Designing a nanobody against an mRNA interferase

Target, an mRNA interferase from unclassified Elusimicrobiota (possibly one domain of it): MLNDKILRGDIWILDYGKPQDSPIIAKKRPVVVIQNNVANNCGSTVIVTSITSTSKLEQLPIGVKLEPGETGLHNVSFANLSQITTVDKKRLEKKIGSVPKSEMEGINKAIRISLGIEQHTL

Starting nanobody: QVQLVESGGGLVQAGGSLRLSCAASGSISNIYLMGWYRQAPGKQRDFLAVIYKLVPPEYADSVKGRFTISRDNAKNTAYLQMNSLKVEDTAVYYCAATLEDDPDKDYWGQGTQVTVSS

The predicted pose of the binder on its target:
Amino acid sequence: MLNDKILRGDIWILDYGKPQDSPIIAKKRPVVVIQNNVANNCGSTVIVTSITSTSKLEQLPIGVKLEPGETGLHNVSFANLSQITTVDKKRLEKKIGSVPKSEMEGINKAIRISLGIEQHTL
Amino acid sequence: QVQLVESGGGLVQAGGSLRLSCAASGSISNIYLMGWYRQAPGKQRDFLAVIYKLVPPEYADSVKGRFTISRDNAKNTAYLQMNSLKVEDTAVYYCAATLEDDPDKDYWGQGTQVTVSS
Repeated sequence: MLNDKILRGDIWILDYGKPQDSPIIAKKRPVVVIQNNVANNCGSTVIVTSITSTSKLEQLPIGVKLEPGETGLHNVSFANLSQITTVDKKRLEKKIGSVPKSEMEGINKAIRISLGIEQHTL
Repeated sequence: QVQLVESGGGLVQAGGSLRLSCAASGSISNIYLMGWYRQAPGKQRDFLAVIYKLVPPEYADSVKGRFTISRDNAKNTAYLQMNSLKVEDTAVYYCAATLEDDPDKDYWGQGTQVTVSS
């Protein structure tokens, strides 16, 4: 099997799992990998943030717009940096794309704001 | 809250086609996925197809190539086009949905009967 390395900025399908007594197939949602690549290469977990289609995030500093194309997303979407979570690497099913390099600084800034480490001004 | 209503079921001869519709109403502005399931008498509810807002649709192997799921986001409606129907496709067909901002709450329709005769 080709090695699908988990790299920072990649967009993966996260399998949230099947609730025990539910007939619904496991729910799947796209996420952005935001963990550094040293940690991505070791351990069993990865830090991600959710992707949503809600336009409410467009006007918020913790929301980062993502266009279809390199991202593999079907529609304009938003990375939600208020929903940073750690997940088991086994729940990452398939890489569908990456955040364009030009947009990663926006994600970095939104992370700093969400975590309270954004310096004002510059 | 969301309500789902299936339509388009009925009696069809083997080899025929049906198109099922699932119309969503209520607080529906952010439906994330819509899916189709079926349950034959005495069996568990089986997954058939799911269409997501952001990623490609998925199909059960048993219906791949015969069934196509689509959605019309403006109408909050999902469709299941069923071709080359077989007697074993006879079941009650259910629509399901989840919302983007409440992913743990599942909504189900009441079901529509599909009967395939030989």

The site centers on a target loop running from Ser22 to Lys27, followed by Lys28, Arg29 and Pro30 in a strand, with Thr52 and Ser53 nearby. It offers both hydrophobic surface and positive charge. The nanobody meets it with framework residues and all three binding loops, CDR1 to CDR3. Numbering is sequential along each chain, not by an antibody scheme.

All structures here are predicted, and every verdict on binding is computed from them rather than measured. Each design changes the reference, meaning the best nanobody so far, and is compared with it.

Problem: What does p.Pro56Gly do in CDR2?

Solution: Predicted affinity is about unchanged, and the reference stays. Proline rests against target His74, whereas glycine hydrogen-bonds to it through the backbone. One contact may simply offset the other.

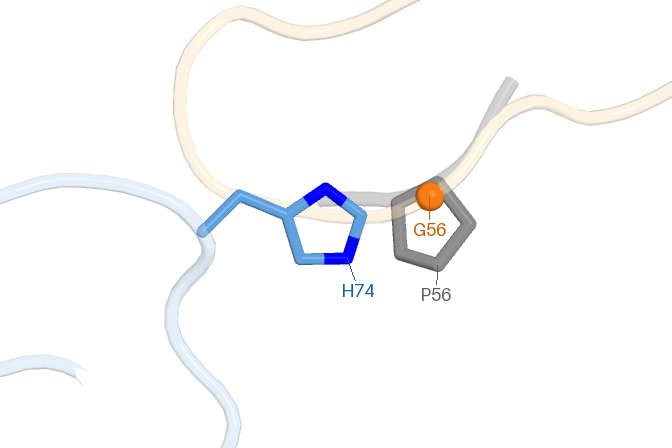
p.Pro56Gly beside target His74, with the old side chain gray, the new one orange and target residues blue. Dashes in these pictures mark polar contacts in a single prediction; the text goes by what most predictions agree on, which may be fewer bonds.

Problem: How does p.Lys53Leu, also in CDR2, fare?

Solution: It performs much like the reference in silico and is not kept. Leucine gives up lysine's hydrogen bond to target Ser53 but retains the packing there and a backbone hydrogen bond to target Asn75. Lysine's charged tip seems dispensable.

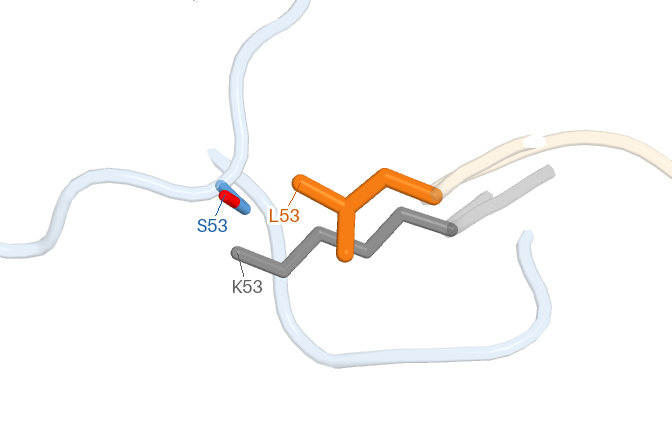
p.Lys53Leu beside target Ser53.

Problem: What follows from p.Tyr52Met + p.Leu54Trp + p.Ala96Tyr, spanning CDR2 and CDR3?

Solution: This design is a better predicted binder and becomes the reference. Flexible Met52 lies against target Lys27 as well as Lys28, which tyrosine already touched. Trp54 keeps leucine's contact with target Pro30 and exchanges Ile51 and Thr52 for Ile13 and Arg29. Tyr96, like alanine, meets target Ile24. Fuller coverage of nonpolar surface, including lysine and arginine stems, may help, but no single substitution can take the credit.

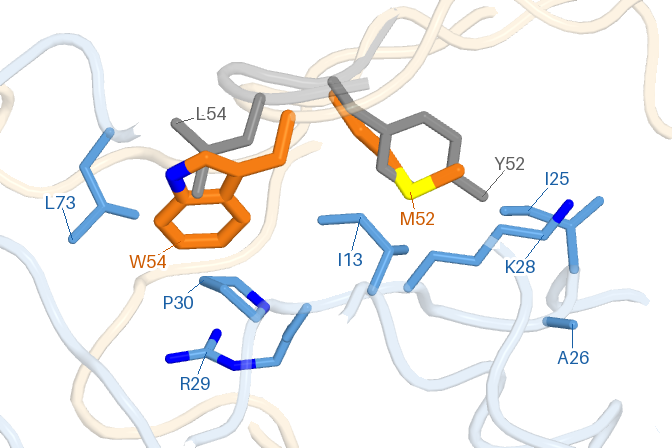
p.Leu54Trp and p.Tyr52Met, with the old binder laid onto the new pose, near target Ile13, Lys28, Arg29 and Pro30.

Problem: What happens with p.Lys53Gly + p.Trp54Phe in CDR2?

Solution: Predicted affinity decreases sharply, so the reference stands. No reliable binding arrangement emerges. In the reference, Lys53 hydrogen-bonds to target Ser53, and Trp54 covers target Ile13, Arg29 and Pro30. Glycine may loosen the loop and phenylalanine offers less surface, but their effects cannot be separated.

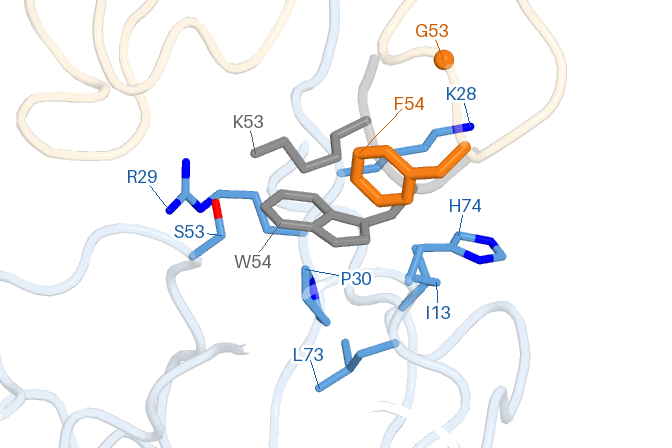
p.Trp54Phe and p.Lys53Gly, laid onto the earlier design's pose, near target Ile13, Arg29, Pro30 and Ser53.

Problem: How does p.Tyr32Trp + p.Leu99Ile + p.Asp101Gly, in CDR1 and CDR3, compare?

Solution: It is a far poorer predicted binder and is dropped. Its placement on the target is too uncertain to read. Beforehand, Tyr32 lies against target Lys27 and Arg29, Leu99 grazes Arg29, and Asp101 forms a salt bridge with target Lys56. Added bulk, altered branching or the missing charge could each be responsible.

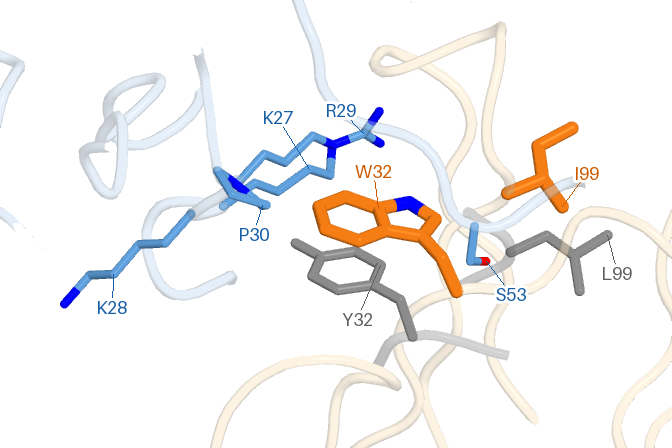
p.Tyr32Trp and p.Leu99Ile near target Lys27, Lys28 and Arg29.

Problem: What is the effect of p.Asn30Ser in CDR1?

Solution: Predicted affinity holds steady, as does the reference. Asparagine only brushes target Thr54 and serine only brushes target Ser53, so little appears to be at stake.

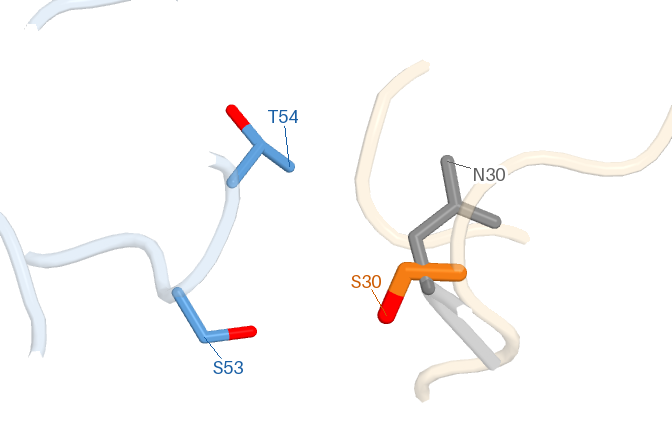
p.Asn30Ser near target Ser53 and Thr54.

Problem: What comes of p.Leu33Ile in CDR1?

Solution: The design outperforms the reference in silico and replaces it. Leucine skims target Ile25 and Lys27, while isoleucine settles against Lys27, which binder Tyr32 stops touching. Binder Glu100 also gains a salt bridge to target Arg29. Branching closer to the backbone may suit the lysine's hydrocarbon stem.

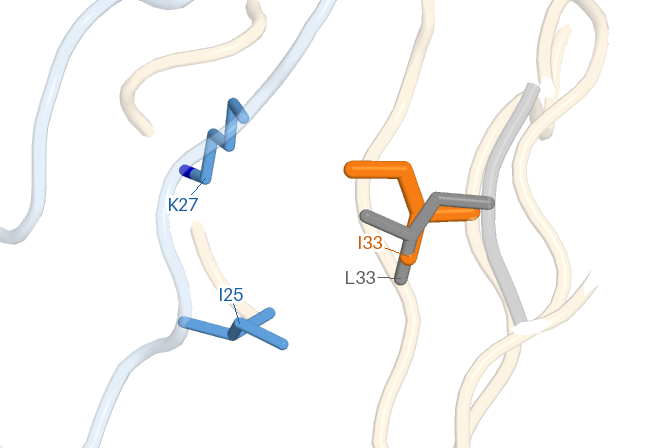
p.Leu33Ile beside target Ile25 and Lys27.

Problem: How does p.Lys53Arg + p.Tyr96Gly, in CDR2 and CDR3, turn out?

Solution: It is expected to be a weaker binder and is set aside. Arginine touches target Ser53 without lysine's hydrogen bond, and glycine loses tyrosine's contact with target Ile24. Binder Tyr37 also loses hydrogen bonds to the backbone of target Pro23 and Ile25. Since leucine was tolerated at 53, removing the ring at 96 is the likelier cause, though this is untested alone.

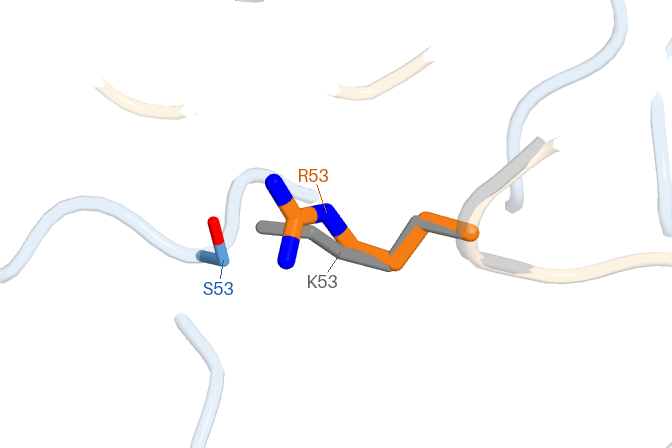
p.Lys53Arg beside target Ser53.

Problem: What does p.Asn30Ser do now that the reference carries Ile33?

Solution: It is a comparable predicted binder and is not adopted. Asparagine now sits against target Thr54, yet trading that for serine's glancing contact with target Ser53 makes little difference.

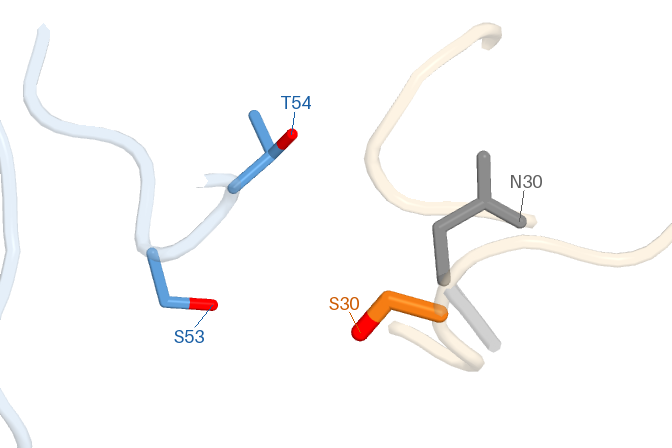
p.Asn30Ser with target Ser53 and Thr54.

Problem: Where does p.Met52Ser in CDR2 lead?

Solution: The design underperforms badly in silico, and Met52 stays. Methionine spans target Ile25, Lys27 and Lys28, while serine scarcely reaches Lys28. The salt bridge from binder Glu100 to target Arg29 also disappears. A short polar side chain probably leaves this nonpolar space unfilled.

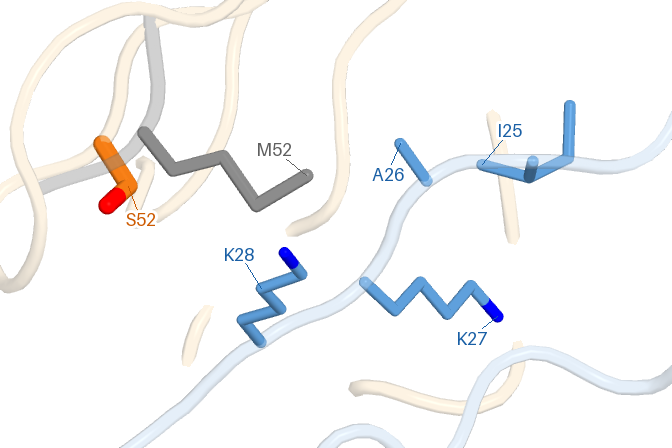
p.Met52Ser near target Ile25, Ala26, Lys27 and Lys28.

Problem: What about p.Glu58Leu in CDR2?

Solution: Predicted affinity decreases steeply, so Glu58 is retained. Glutamate forms a salt bridge with target Lys28, which uncharged leucine hardly touches. This position appears to need a partner for the lysine's charged end.

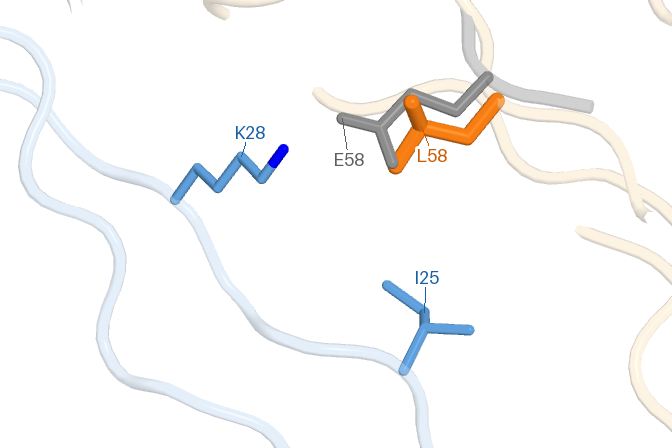
p.Glu58Leu near target Ile25 and Lys28.

Problem: How does p.Tyr96Val + p.Thr98Ser in CDR3 perform?

Solution: It is expected to be a much weaker binder and is discarded. Valine still touches target Ile24, and serine hydrogen-bonds to target Lys27, which threonine only grazes. Binder Trp108 shifts from target Ile24 to Pro23. These contacts do not explain so large a drop, although losing tyrosine's bulk may contribute.

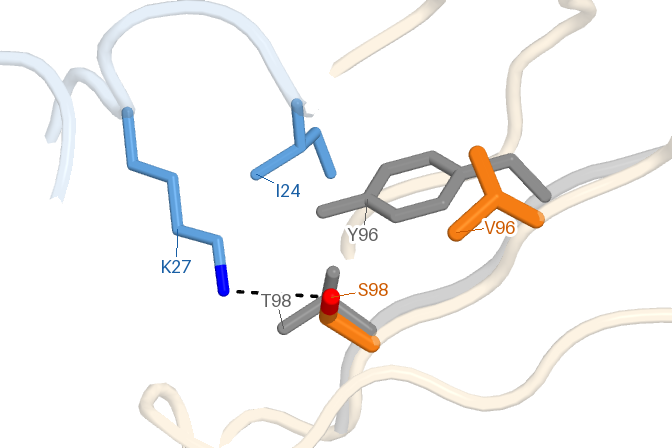
p.Tyr96Val and p.Thr98Ser near target Ile24 and Lys27.

Problem: What results from p.Thr98Ala in CDR3?

Solution: Predicted affinity increases, making this the new reference. Both threonine and alanine make only faint contact with target Lys27, so the contacts leave the gain unexplained.

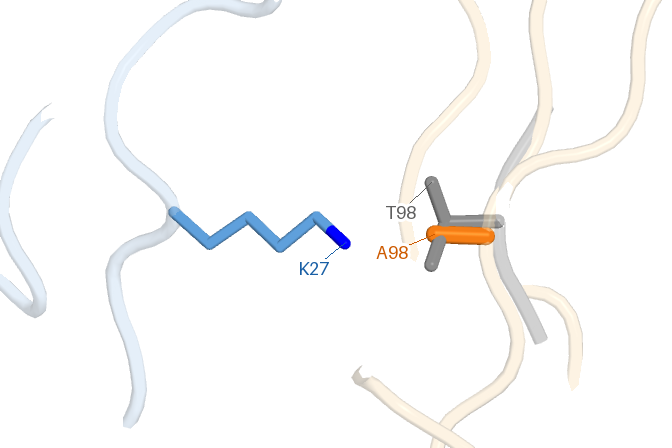
p.Thr98Ala beside target Lys27.

Problem: What does p.Asp106Leu do toward the end of CDR3?

Solution: It is a much poorer predicted binder and is not carried forward. No dependable complex is modelled. Aspartate touches target Ile24 and forms a salt bridge with target Lys27. Leucine could supply packing but no charge, suggesting that the bridge matters.

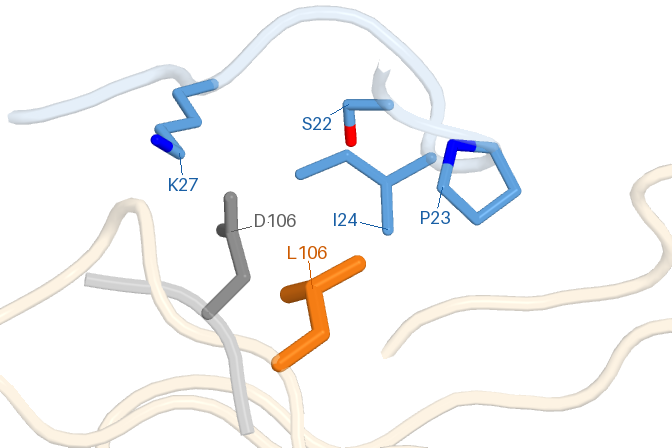
p.Asp106Leu near target Ser22, Pro23, Ile24 and Lys27.

Problem: How does p.Tyr32Asp + p.Pro57Asn, in CDR1 and CDR2, fare?

Solution: The pair outperforms the reference in silico, and both substitutions are carried forward. Asp32 replaces tyrosine's packing on target Arg29 with a salt bridge. Position 57 has no lasting target contact either way. The framework also shifts: binder Tyr37 now hydrogen-bonds to the backbone of target Ala26 instead of Ile25, and binder Gln44 bonds to target Ser22. The charge pairing is a plausible cause, but Asn57 could act through loop shape.

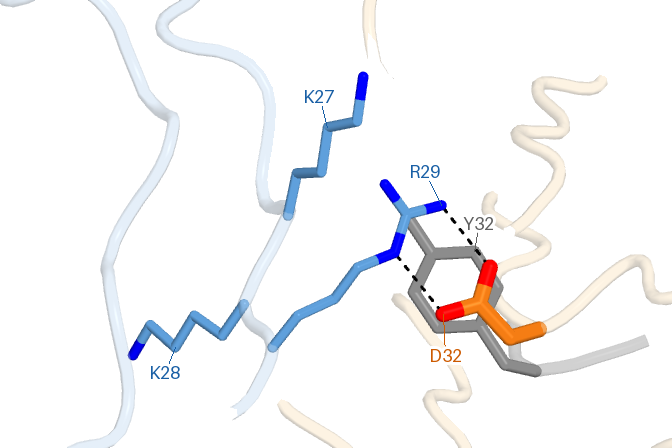
p.Tyr32Asp near target Lys27, Lys28 and Arg29.

Problem: What follows from p.Ile28Val in CDR1?

Solution: The design is expected to bind about as well as the reference, which stays. Neither side chain steadily touches the target, consistent with a small change away from the interface.

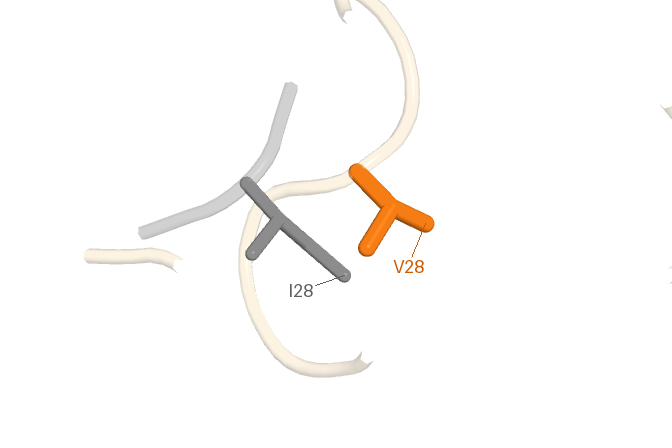
p.Ile28Val, with no target residue close enough to be drawn.

Problem: What is the effect of p.Leu99Asp in CDR3?

Solution: It underperforms by a wide margin in silico, so Leu99 remains. Leucine's backbone hydrogen-bonds to target Arg29, whereas aspartate makes no stable target contact. Binder Glu100 picks up a backbone bond to Arg29, but binder Asp32 loses its salt bridge there. Another negative charge may unsettle this already acidic part of the nanobody.

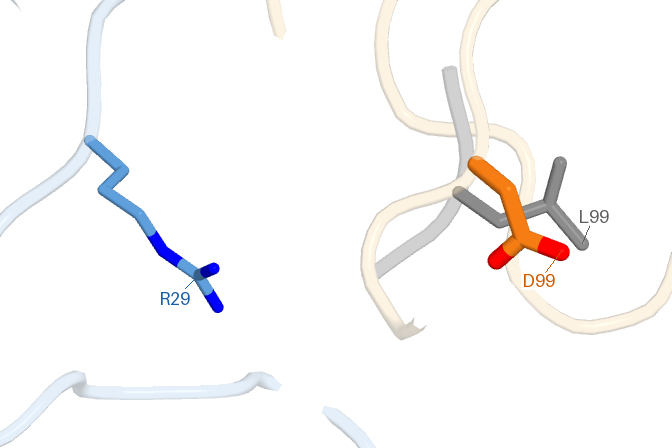
p.Leu99Asp beside target Arg29.

Problem: What comes of p.Ser29Thr + p.Lys53Ile + p.Asp102Ala, one in each CDR?

Solution: Predicted affinity is essentially level, and the reference is unchanged. Position 29 brushes target Lys56 with either residue, and position 102 has no steady target contact. Ile53 loses lysine's hydrogen bond and most of its packing on target Ser53, while binder Glu100 gains packing there, perhaps compensating.

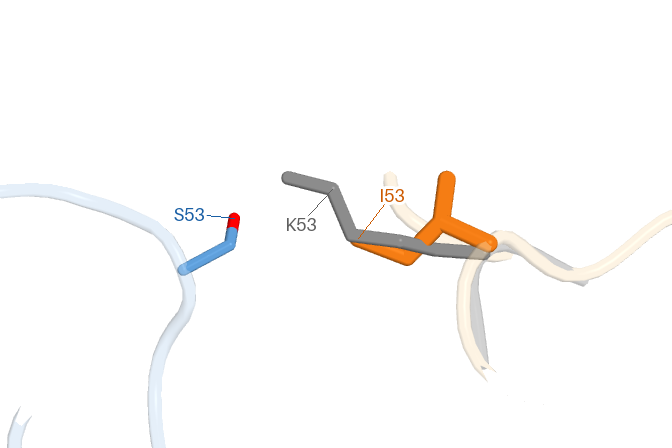
p.Lys53Ile beside target Ser53.

The best design overall carries p.Tyr32Asp + p.Leu33Ile + p.Tyr52Met + p.Leu54Trp + p.Pro57Asn + p.Ala96Tyr + p.Thr98Ala. It is a far better predicted binder than the starting nanobody, and its interface is modelled with confidence.

Final nanobody: QVQLVESGGGLVQAGGSLRLSCAASGSISNIDIMGWYRQAPGKQRDFLAVIMKWVPNEYADSVKGRFTISRDNAKNTAYLQMNSLKVEDTAVYYCYAALEDDPDKDYWGQGTQVTVSS

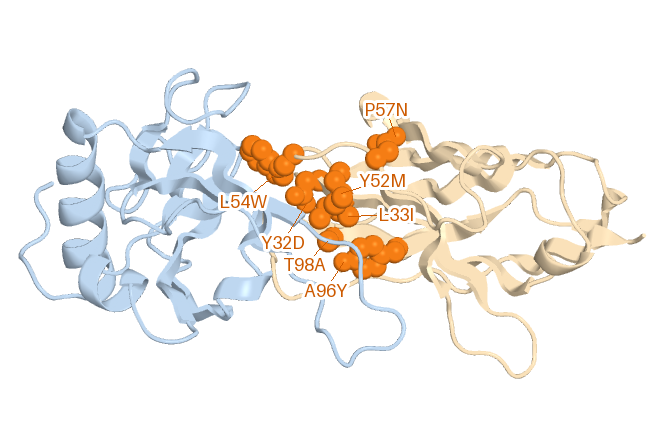
The final complex, with the target pale blue, the binder pale orange and side chains that differ from the start as orange spheres.

What does this target want? The predictions favor acidic side chains placed to meet its positive charges. Binder Glu58 pairs with target Lys28 and binder Asp106 with target Lys27, the best supported cases. Binder Asp32 and Asp101 meet target Arg29 and Lys56, though neither was changed alone.

They also favor nonpolar packing around those charges: binder Ile33 and Met52 along the target's lysine stems, Trp54 over target Arg29 and Pro30, and binder Tyr96, Tyr37 and Trp108 against target Ile25. Binder Glu100, never varied, hydrogen-bonds to target Thr52 and Ser53. Alanine is preferred at binder position 98, while positions 28, 30, 53 and 56 tolerate some change.

The predictions argue against replacing Glu58 or Asp106 with a hydrophobic residue, shrinking Met52 to a small polar one, or putting an acid at 99. With less certainty, because other substitutions came along, they also disfavor smaller side chains in place of Trp54 or Tyr96.